# Nanobody interface with a bacterial PIN domain-containing protein

Target, a bacterial PIN domain-containing protein (possibly one domain of it): MNHTPYPVVLDACVLYPSFLRDLLIRLGLTGLYQPKWSAIIENEWQRHLLANRTDLTEDQIQRTAMLMNKAVPDAMVTGFEPLIDSIDLPDVDDRHVAAAAVRSNAEIIVTFNLKDFLAPALDAFGIEALHPDDFG

Starting binder, a 116-residue nanobody (VHH): QVQLQESGGGLVQPGGSLRLSCAASGDTSSLVIKGWYRQSPGKQRELVATISTSGVTYHVYSVKGRFTISRENAKNAWYLQMNSLKPEDTGVYYCHAGSGRMRESWGQGTQVTVSS

Predicted starting complex, target first:
């Protein structure tokens, strides 16, 4: 049985733990879904790694992102920035994630922070937030 | 902040077993992932196993079938049952917890030594 894989935006918080990042990317490479992220999402988990992991260098963190984008060359979403201010979410700092989902026609955002994405505006776009345990 | 304390390390013969315990205190309500890492001499700290809030577990290949992570939510505790221990498992074992906001907490570490 063949299924067309759906675009799914991966929030920074689920790309931050290395094991979960690896698992989610491997699942995407099997064709179960199309992983999507943005430069803003990428910068967010990179900043947190650099701040929290004193054993990691900026070069190591940048190499990780380079390898992710090489493994999933269609993951990077661009052109969503004009949409950010039109997305009505409680926290303005989460709007870019939803804007990337709209831009890539994703129906799912995978995140630990489900409450941040409870909004009528996302329902209007047909976008749902899922915890990584429920997604897989 | 969340504070983590390991216990259960020690010296054991090859083939033996140990059970590590991690007790968490402080603001534990934000934790979304719990786990164990280890650091062998001269190597970087590496993941051993994780357990999510819904009970989904992951074990790295080198310990799969020998180690089992489990949890006791009522006590804010999680455990690593280590069976069939090998000299290669020697190292300092750290419990770890992560929040949904990309914050991490680490224990102080407990020594596990597997030698004949």
């Amino acid at each position: 049985m063949n299924h067309t894989p759906y675009p799914v935006v991966l929030d920074a918080c689920v790309l931050y733990p290395s094991f979960l990042r690896d698992l989610l990317i491997r699942l995407g490479l099997t064709g179960l879904y199309q992983p999507k992220w943005s430069a803003i999402i990428e910068n967010e988990w990179q900043r947190h790694l650099l701040a929290n992991r004193t054993d990691l260098t900026e070069d190591q963190i940048q190499r990780t992102a380079m390898l992710m984008n090489k493994a999933v060359p269609d993951a990077m979403v661009t052109g969503f920035e004009p949409l950010i201010d039109s997305i009505d979410l409680p926290d303005v700092d989460d709007r870019h994630v939803a804007a990337a989902a709209v831009r890539s026609n994703a129906e799912i955002i995978v995140t630990f922070n489900l409450k941040d994405f409870l909004a009528p505006a996302l329902d209007a776009f047909g976008i749902e937030a899922l915890h990584p345990d429920d997604f897989g | 902040q969340v504070q983590l304390q390991e216990s259960g390390g020690g010296l054991v013969q090859p083939g033996g077993s140990l059970r590590l315990s991690c007790a968490a205190s402080g603001d534990t309500s934000s934790l979304v992932i719990k786990g164990w890492y280890r650091q062998s001499p001269g190597k970087q700290r590496e993941l051993v196993a994780t357990i999510s809030t819904s009970g989904v577990t992951y074990h790295v290949y080198s310990v799969k079938g020998r180690f089992t992570i489990s949890r006791e939510n009522a006590k804010n505790a999680w455990y690593l049952q280590m069976n069939s221990l090998k000299p290669e498992d020697t190292g300092v074992y750290y419990c770890h917890a992560g929040s949904g906001r990309m914050r991490e907490s680490w224990g102080q570490g407990t020594q596990v030594t597997v030698s004949s």

The site combines hydrophobic and acidic surfaces. In the starting design, the binder's CDR1, CDR2 and framework gather around target Phe19, with CDR1 also touching Phe112 and CDR2 reaching Asp133. CDR3 meets target Tyr16, Asn113 and Asp116, and its Met102 nestles among helical residues of the target.

All structures and effects here are model predictions, and none has been checked by experiment. Residues are numbered sequentially along each chain, not by an antibody scheme. Each round mutates the baseline, meaning the best design so far.

## Contacts with the target's aromatic rings

Round 1 makes Val32→Ile in CDR1, where the valine rests against target Phe112. The predicted outcome is a large loss of affinity. The variant has no reliable bound structure, so its contacts are unknown. Isoleucine adds only one carbon, which suggests that there is little spare room here.

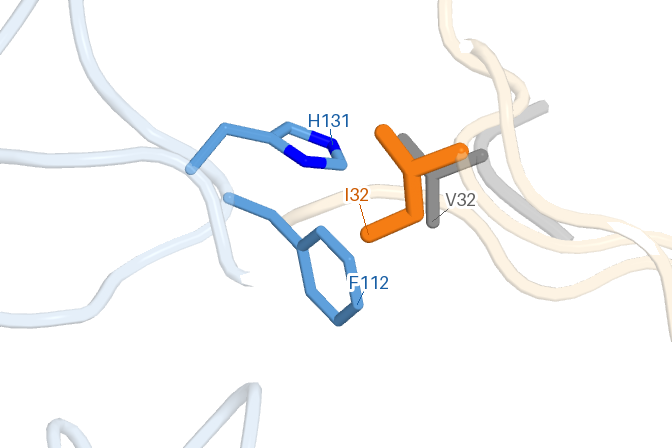
Val32→Ile near target Phe112 and His131, with the old side chain gray, the new one orange and target residues blue. Throughout, dashed lines are the polar contacts of just the one model drawn; some don't hold up in repeat predictions, and the text doesn't count them.

Round 2 makes Tyr58→Ile in CDR2, replacing a ring that lies against target Phe19. The modelled verdict is strongly destabilizing for binding. Again the complex cannot be placed with confidence. A short, branched side chain may be a poor substitute for the reach and flat face of tyrosine.

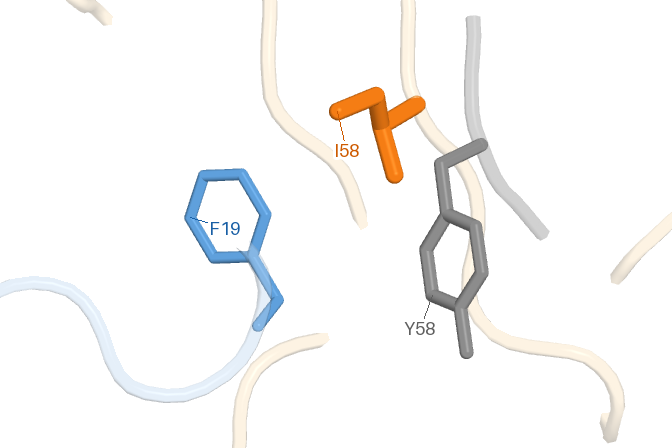
Tyr58→Ile beside target Phe19.

Round 3 makes Glu104→Ser in CDR3. The glutamate both hydrogen-bonds to target Tyr16 and leans against it. The variant is expected to fall far short of the baseline in binding. No dependable binding mode emerges, but serine is probably too short to supply either interaction.

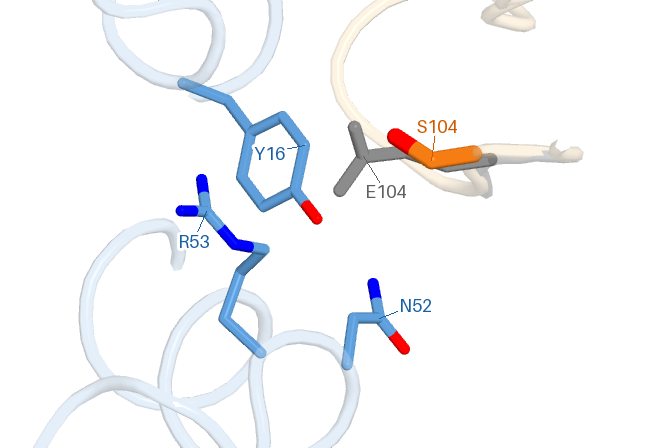
Glu104→Ser laid onto the earlier design's pose, with target Tyr16, Asn52 and Arg53.

## CDR2 beside target His131 and Asp133

Round 4 makes Thr53→Lys, at a binder position that only grazes target His131 and Asp133. The prediction is a loss of affinity. The variant's placement is uncertain, leaving no contacts to explain the result. A nearby aspartate is apparently not enough to make a positive charge useful.

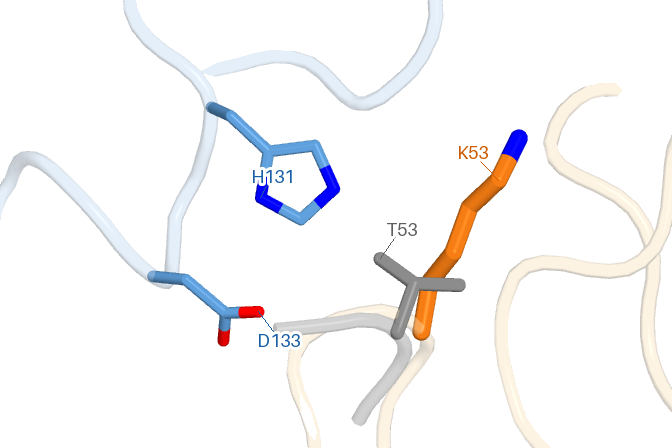
Thr53→Lys near target His131 and Asp133.

Round 5 makes Ser54→Arg at the next position, where the serine touches and hydrogen-bonds to target Asp133. The mutation is computed to stabilize binding. Arginine gives up that hydrogen bond, but lies against target His131 and forms a salt bridge with Asp134. Its length probably brings the positive charge to a carboxylate that serine cannot reach. Arg54 enters the baseline.

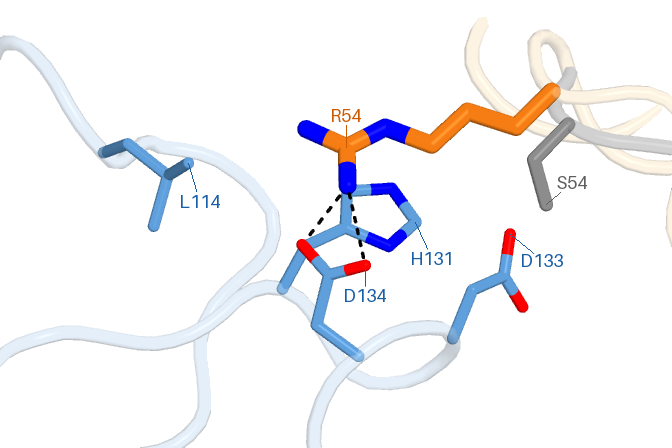
Ser54→Arg with target Leu114, His131, Asp133 and Asp134.

## Target Phe19 and the Phe112–Asn113 loop

Round 6 makes Thr50→Phe in CDR2, where the threonine sits against target Phe19. This variant is expected to bind far more weakly than the baseline. The new ring still touches Phe19, but binder Ile33 loses its own contact with Phe19 and meets target Phe112 instead. The extra bulk seems to disturb the packing that several binder residues share.

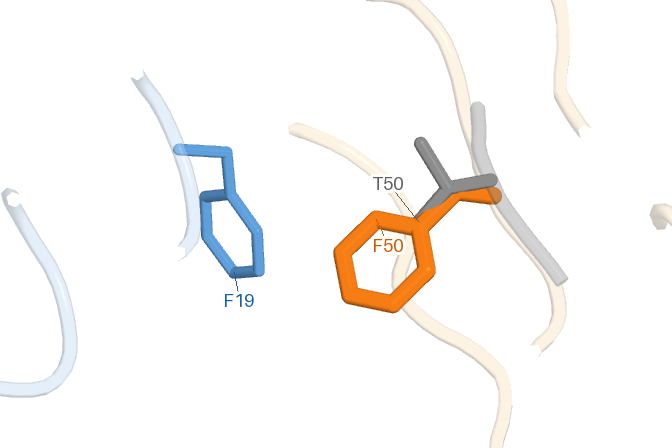
Thr50→Phe beside target Phe19.

Round 7 makes Tyr58→Met, returning to the binder tyrosine that contacts target Phe19. Affinity is predicted to drop. Methionine keeps the contact, so simply reaching Phe19 is not sufficient. A flexible chain may support the target ring less well than a rigid aromatic one does.

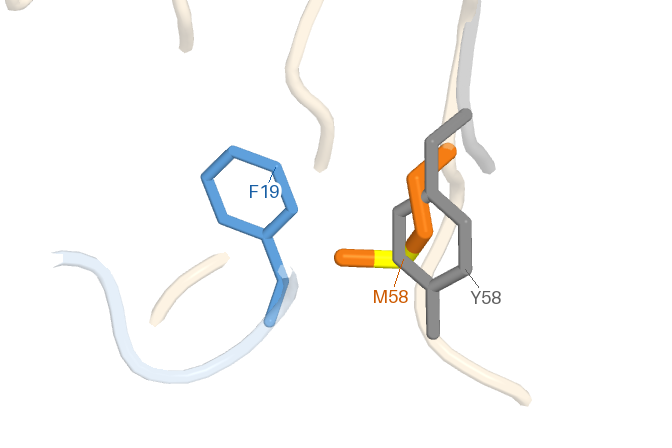
Tyr58→Met beside target Phe19.

Round 8 makes Tyr58→Phe, removing only the hydroxyl from the ring that meets target Phe19. In the model, this is destabilizing for binding. Phenylalanine also touches Phe19, and the contacts do not explain the difference. Taken with the isoleucine and methionine results, it suggests that the whole tyrosine matters, including a hydroxyl with no identified partner on the target.

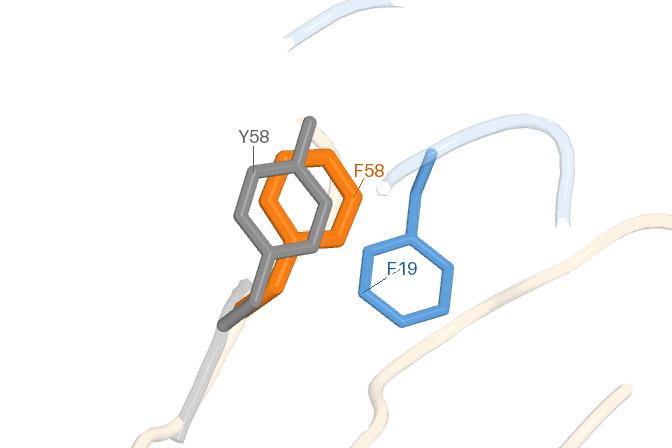
Tyr58→Phe beside target Phe19.

Round 9 makes Gly100→Thr in CDR3, where the glycine backbone hydrogen-bonds to target Asn113. The variant is expected to trail the baseline in binding by a wide margin. It yields no trustworthy complex. Glycine allows close approach and unusual backbone angles, and a branched side chain could interfere with either.

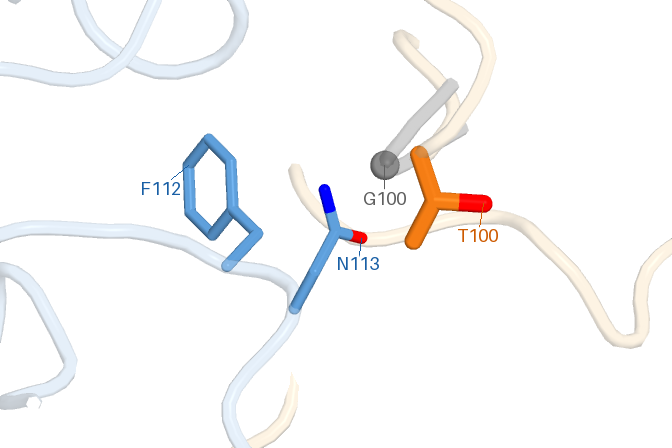
Gly100→Thr near target Phe112 and Asn113.

Round 10 makes Ile33→Leu in CDR1, where the isoleucine contacts target Phe19. The predicted result is a gain of affinity. Leucine keeps Phe19 and also reaches target Pro17 and Phe112, while binder Tyr58 picks up target Leu23. The two side chains are the same size, so the benefit probably comes from shape: branching farther from the backbone lets leucine fit this hydrophobic patch more fully. Leu33 joins Arg54 in the baseline.

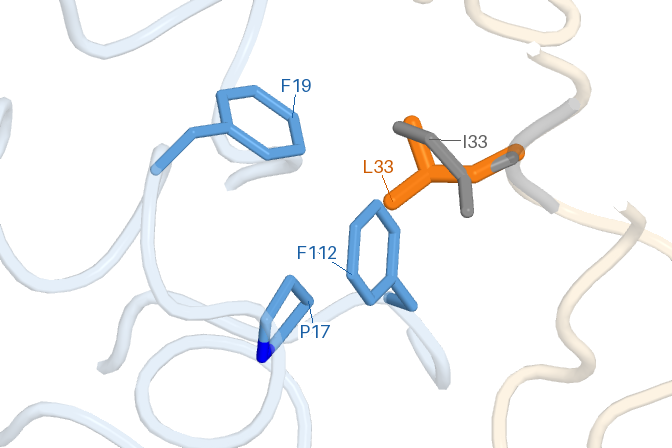
Ile33→Leu with target Pro17, Phe19 and Phe112.

## CDR2 and CDR3 along the acidic and hydrophobic surfaces

Round 11 makes Arg54→Tyr. In the current baseline, this arginine rests on target His131 and Asp133 and pairs with Asp134. The computed verdict is destabilizing for binding. Tyrosine keeps the His131 and Asp133 contacts but cannot form the salt bridge. This supports the idea that arginine's advantage comes from its charge and not from size alone.

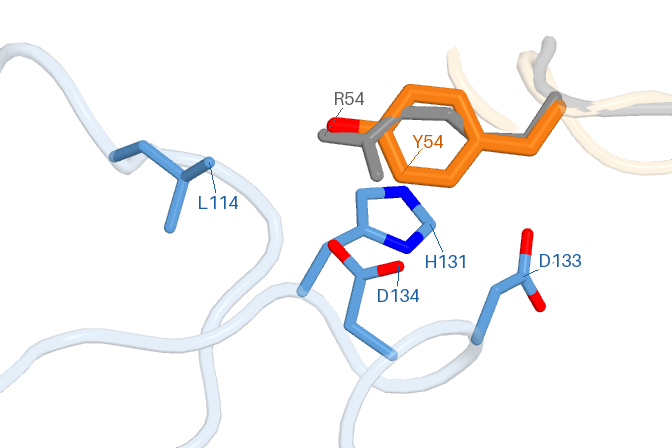
Arg54→Tyr with target Leu114, His131, Asp133 and Asp134.

Round 12 makes Thr50→Ile, again replacing the binder threonine that touches target Phe19. The variant is expected to fall short of the baseline in binding. Isoleucine retains the Phe19 contact, but binder Tyr58 loses target Leu23. Both larger, more hydrophobic replacements at position 50 alter a neighbor's packing, so threonine's compact size, and possibly its hydroxyl, appears to suit the space.

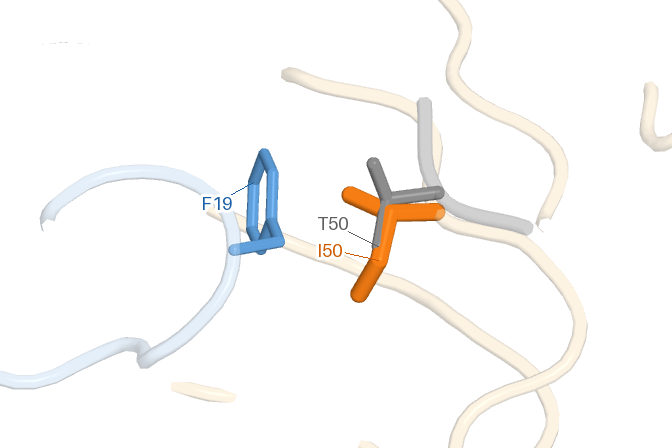
Thr50→Ile beside target Phe19.

Round 13 makes Arg101→Lys in CDR3, where the arginine now forms salt bridges with target Asp94 and Asp116. The prediction is essentially no change in affinity. Lysine pairs with the same aspartates, suggesting that a positive charge on a long side chain is enough here. The baseline keeps Arg101.

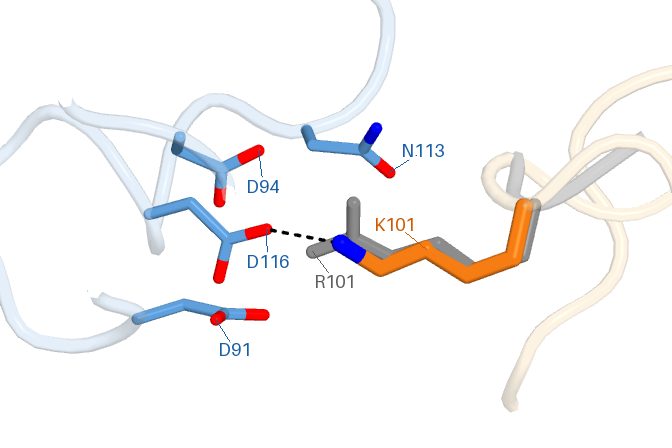
Arg101→Lys with target Asp91, Asp94, Asn113 and Asp116.

Round 14 makes Ser52→Gly in CDR2, removing a side chain that hydrogen-bonds to target Asp133. The change is modelled as destabilizing for binding. Glycine makes only marginal contact with Asp133. Binder Thr53 gains a hydrogen bond to target His131, and Arg54 gains a backbone hydrogen bond to Asp133, but these apparently do not make up for the lost serine hydroxyl.

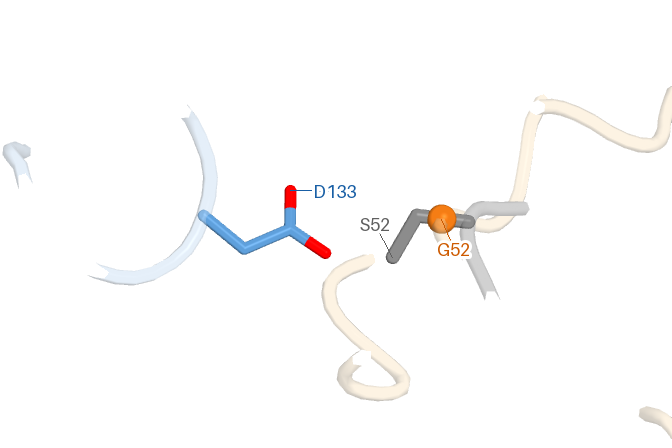
Ser52→Gly beside target Asp133.

Round 15 makes Ser52→Arg, replacing the same hydrogen-bond partner of target Asp133. The variant is expected to bind much more weakly than the baseline. Arginine does form a salt bridge with Asp133, but it also presses against target Phe19, and binder Tyr58 loses target Leu23. Crowding of the hydrophobic patch probably outweighs the new charge pair. With the glycine result, this points to a position suited to a small hydrogen-bond donor.

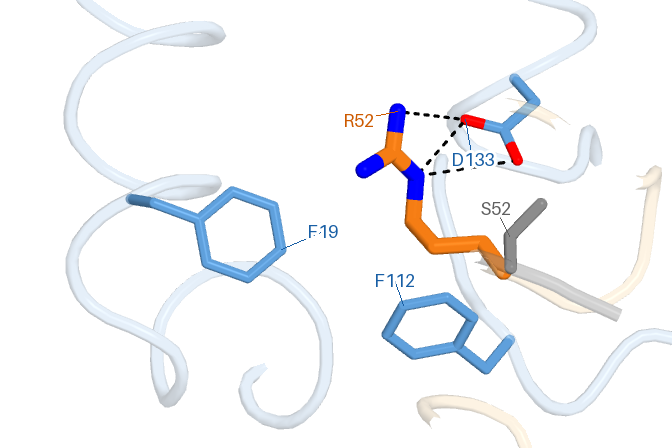
Ser52→Arg with target Phe19, Phe112 and Asp133.

Round 16 makes Gly98→Leu in CDR3, where the glycine has no consistent contact with the target. The predicted outcome is a gain of affinity. Leucine settles against target Tyr16 and Pro17, probably covering nonpolar surface that glycine leaves open, next to the patch held by binder Leu33. Leu98 is carried forward.

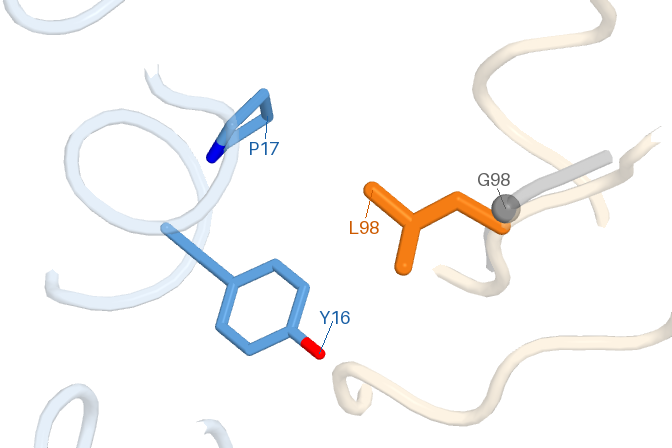
Gly98→Leu with target Tyr16 and Pro17.

## The complete interface

The best design overall carries Ile33→Leu/Ser54→Arg/Gly98→Leu. It is predicted to bind far better than the starting nanobody, and its interface is modelled with confidence.

Final sequence: QVQLQESGGGLVQPGGSLRLSCAASGDTSSLVLKGWYRQSPGKQRELVATISTRGVTYHVYSVKGRFTISRENAKNAWYLQMNSLKPEDTGVYYCHALSGRMRESWGQGTQVTVSS

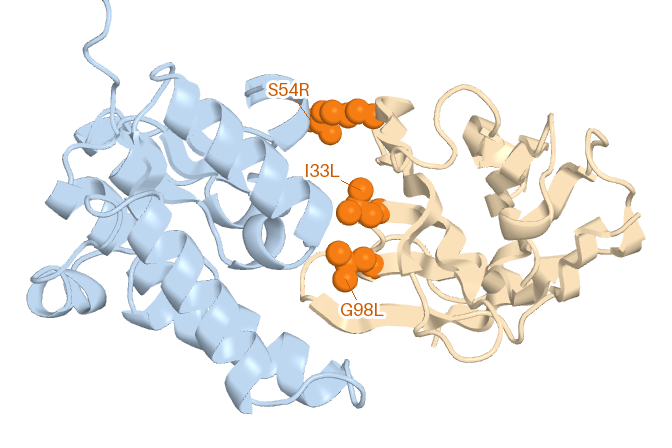
The whole final complex, with the target pale blue, the binder pale orange and the side chains that differ from the start as orange spheres.

## What the target wants from a binder

On the hydrophobic surface formed by target Tyr16, Pro17, Phe19 and Phe112, the predictions favor a close fit of shape. Leucines at binder positions 33 and 98 extend the coverage, while Val32, Thr50 and Tyr58 are preferred over every replacement tried. Binder Leu47 also contacts Phe19, and Val56 contacts target Asp133. Binder Met102 lies among target Ala12, Cys13, Tyr16, Glu44, Trp45 and His48, with a backbone hydrogen bond to Asn52. These three binder positions are not varied, so their preferences are unknown.

On the acidic surfaces, the predictions favor positive charge at particular positions. Binder Arg54 reaches target Asp134. Position 101 accepts arginine or lysine, and in the final design its arginine pairs with target Asp91, Asp94 and Asp116. The favored hydrogen-bonding residues are binder Ser52 for target Asp133, Gly100 for Asn113 through its backbone, and Glu104 for Tyr16.

The predictions argue against added bulk at binder positions 32, 50 and 100, long basic side chains at 52 or 53, and trimming Ser52, Tyr58 or Glu104. A new salt bridge or hydrophobic contact appears to help most when it leaves the neighboring contacts intact.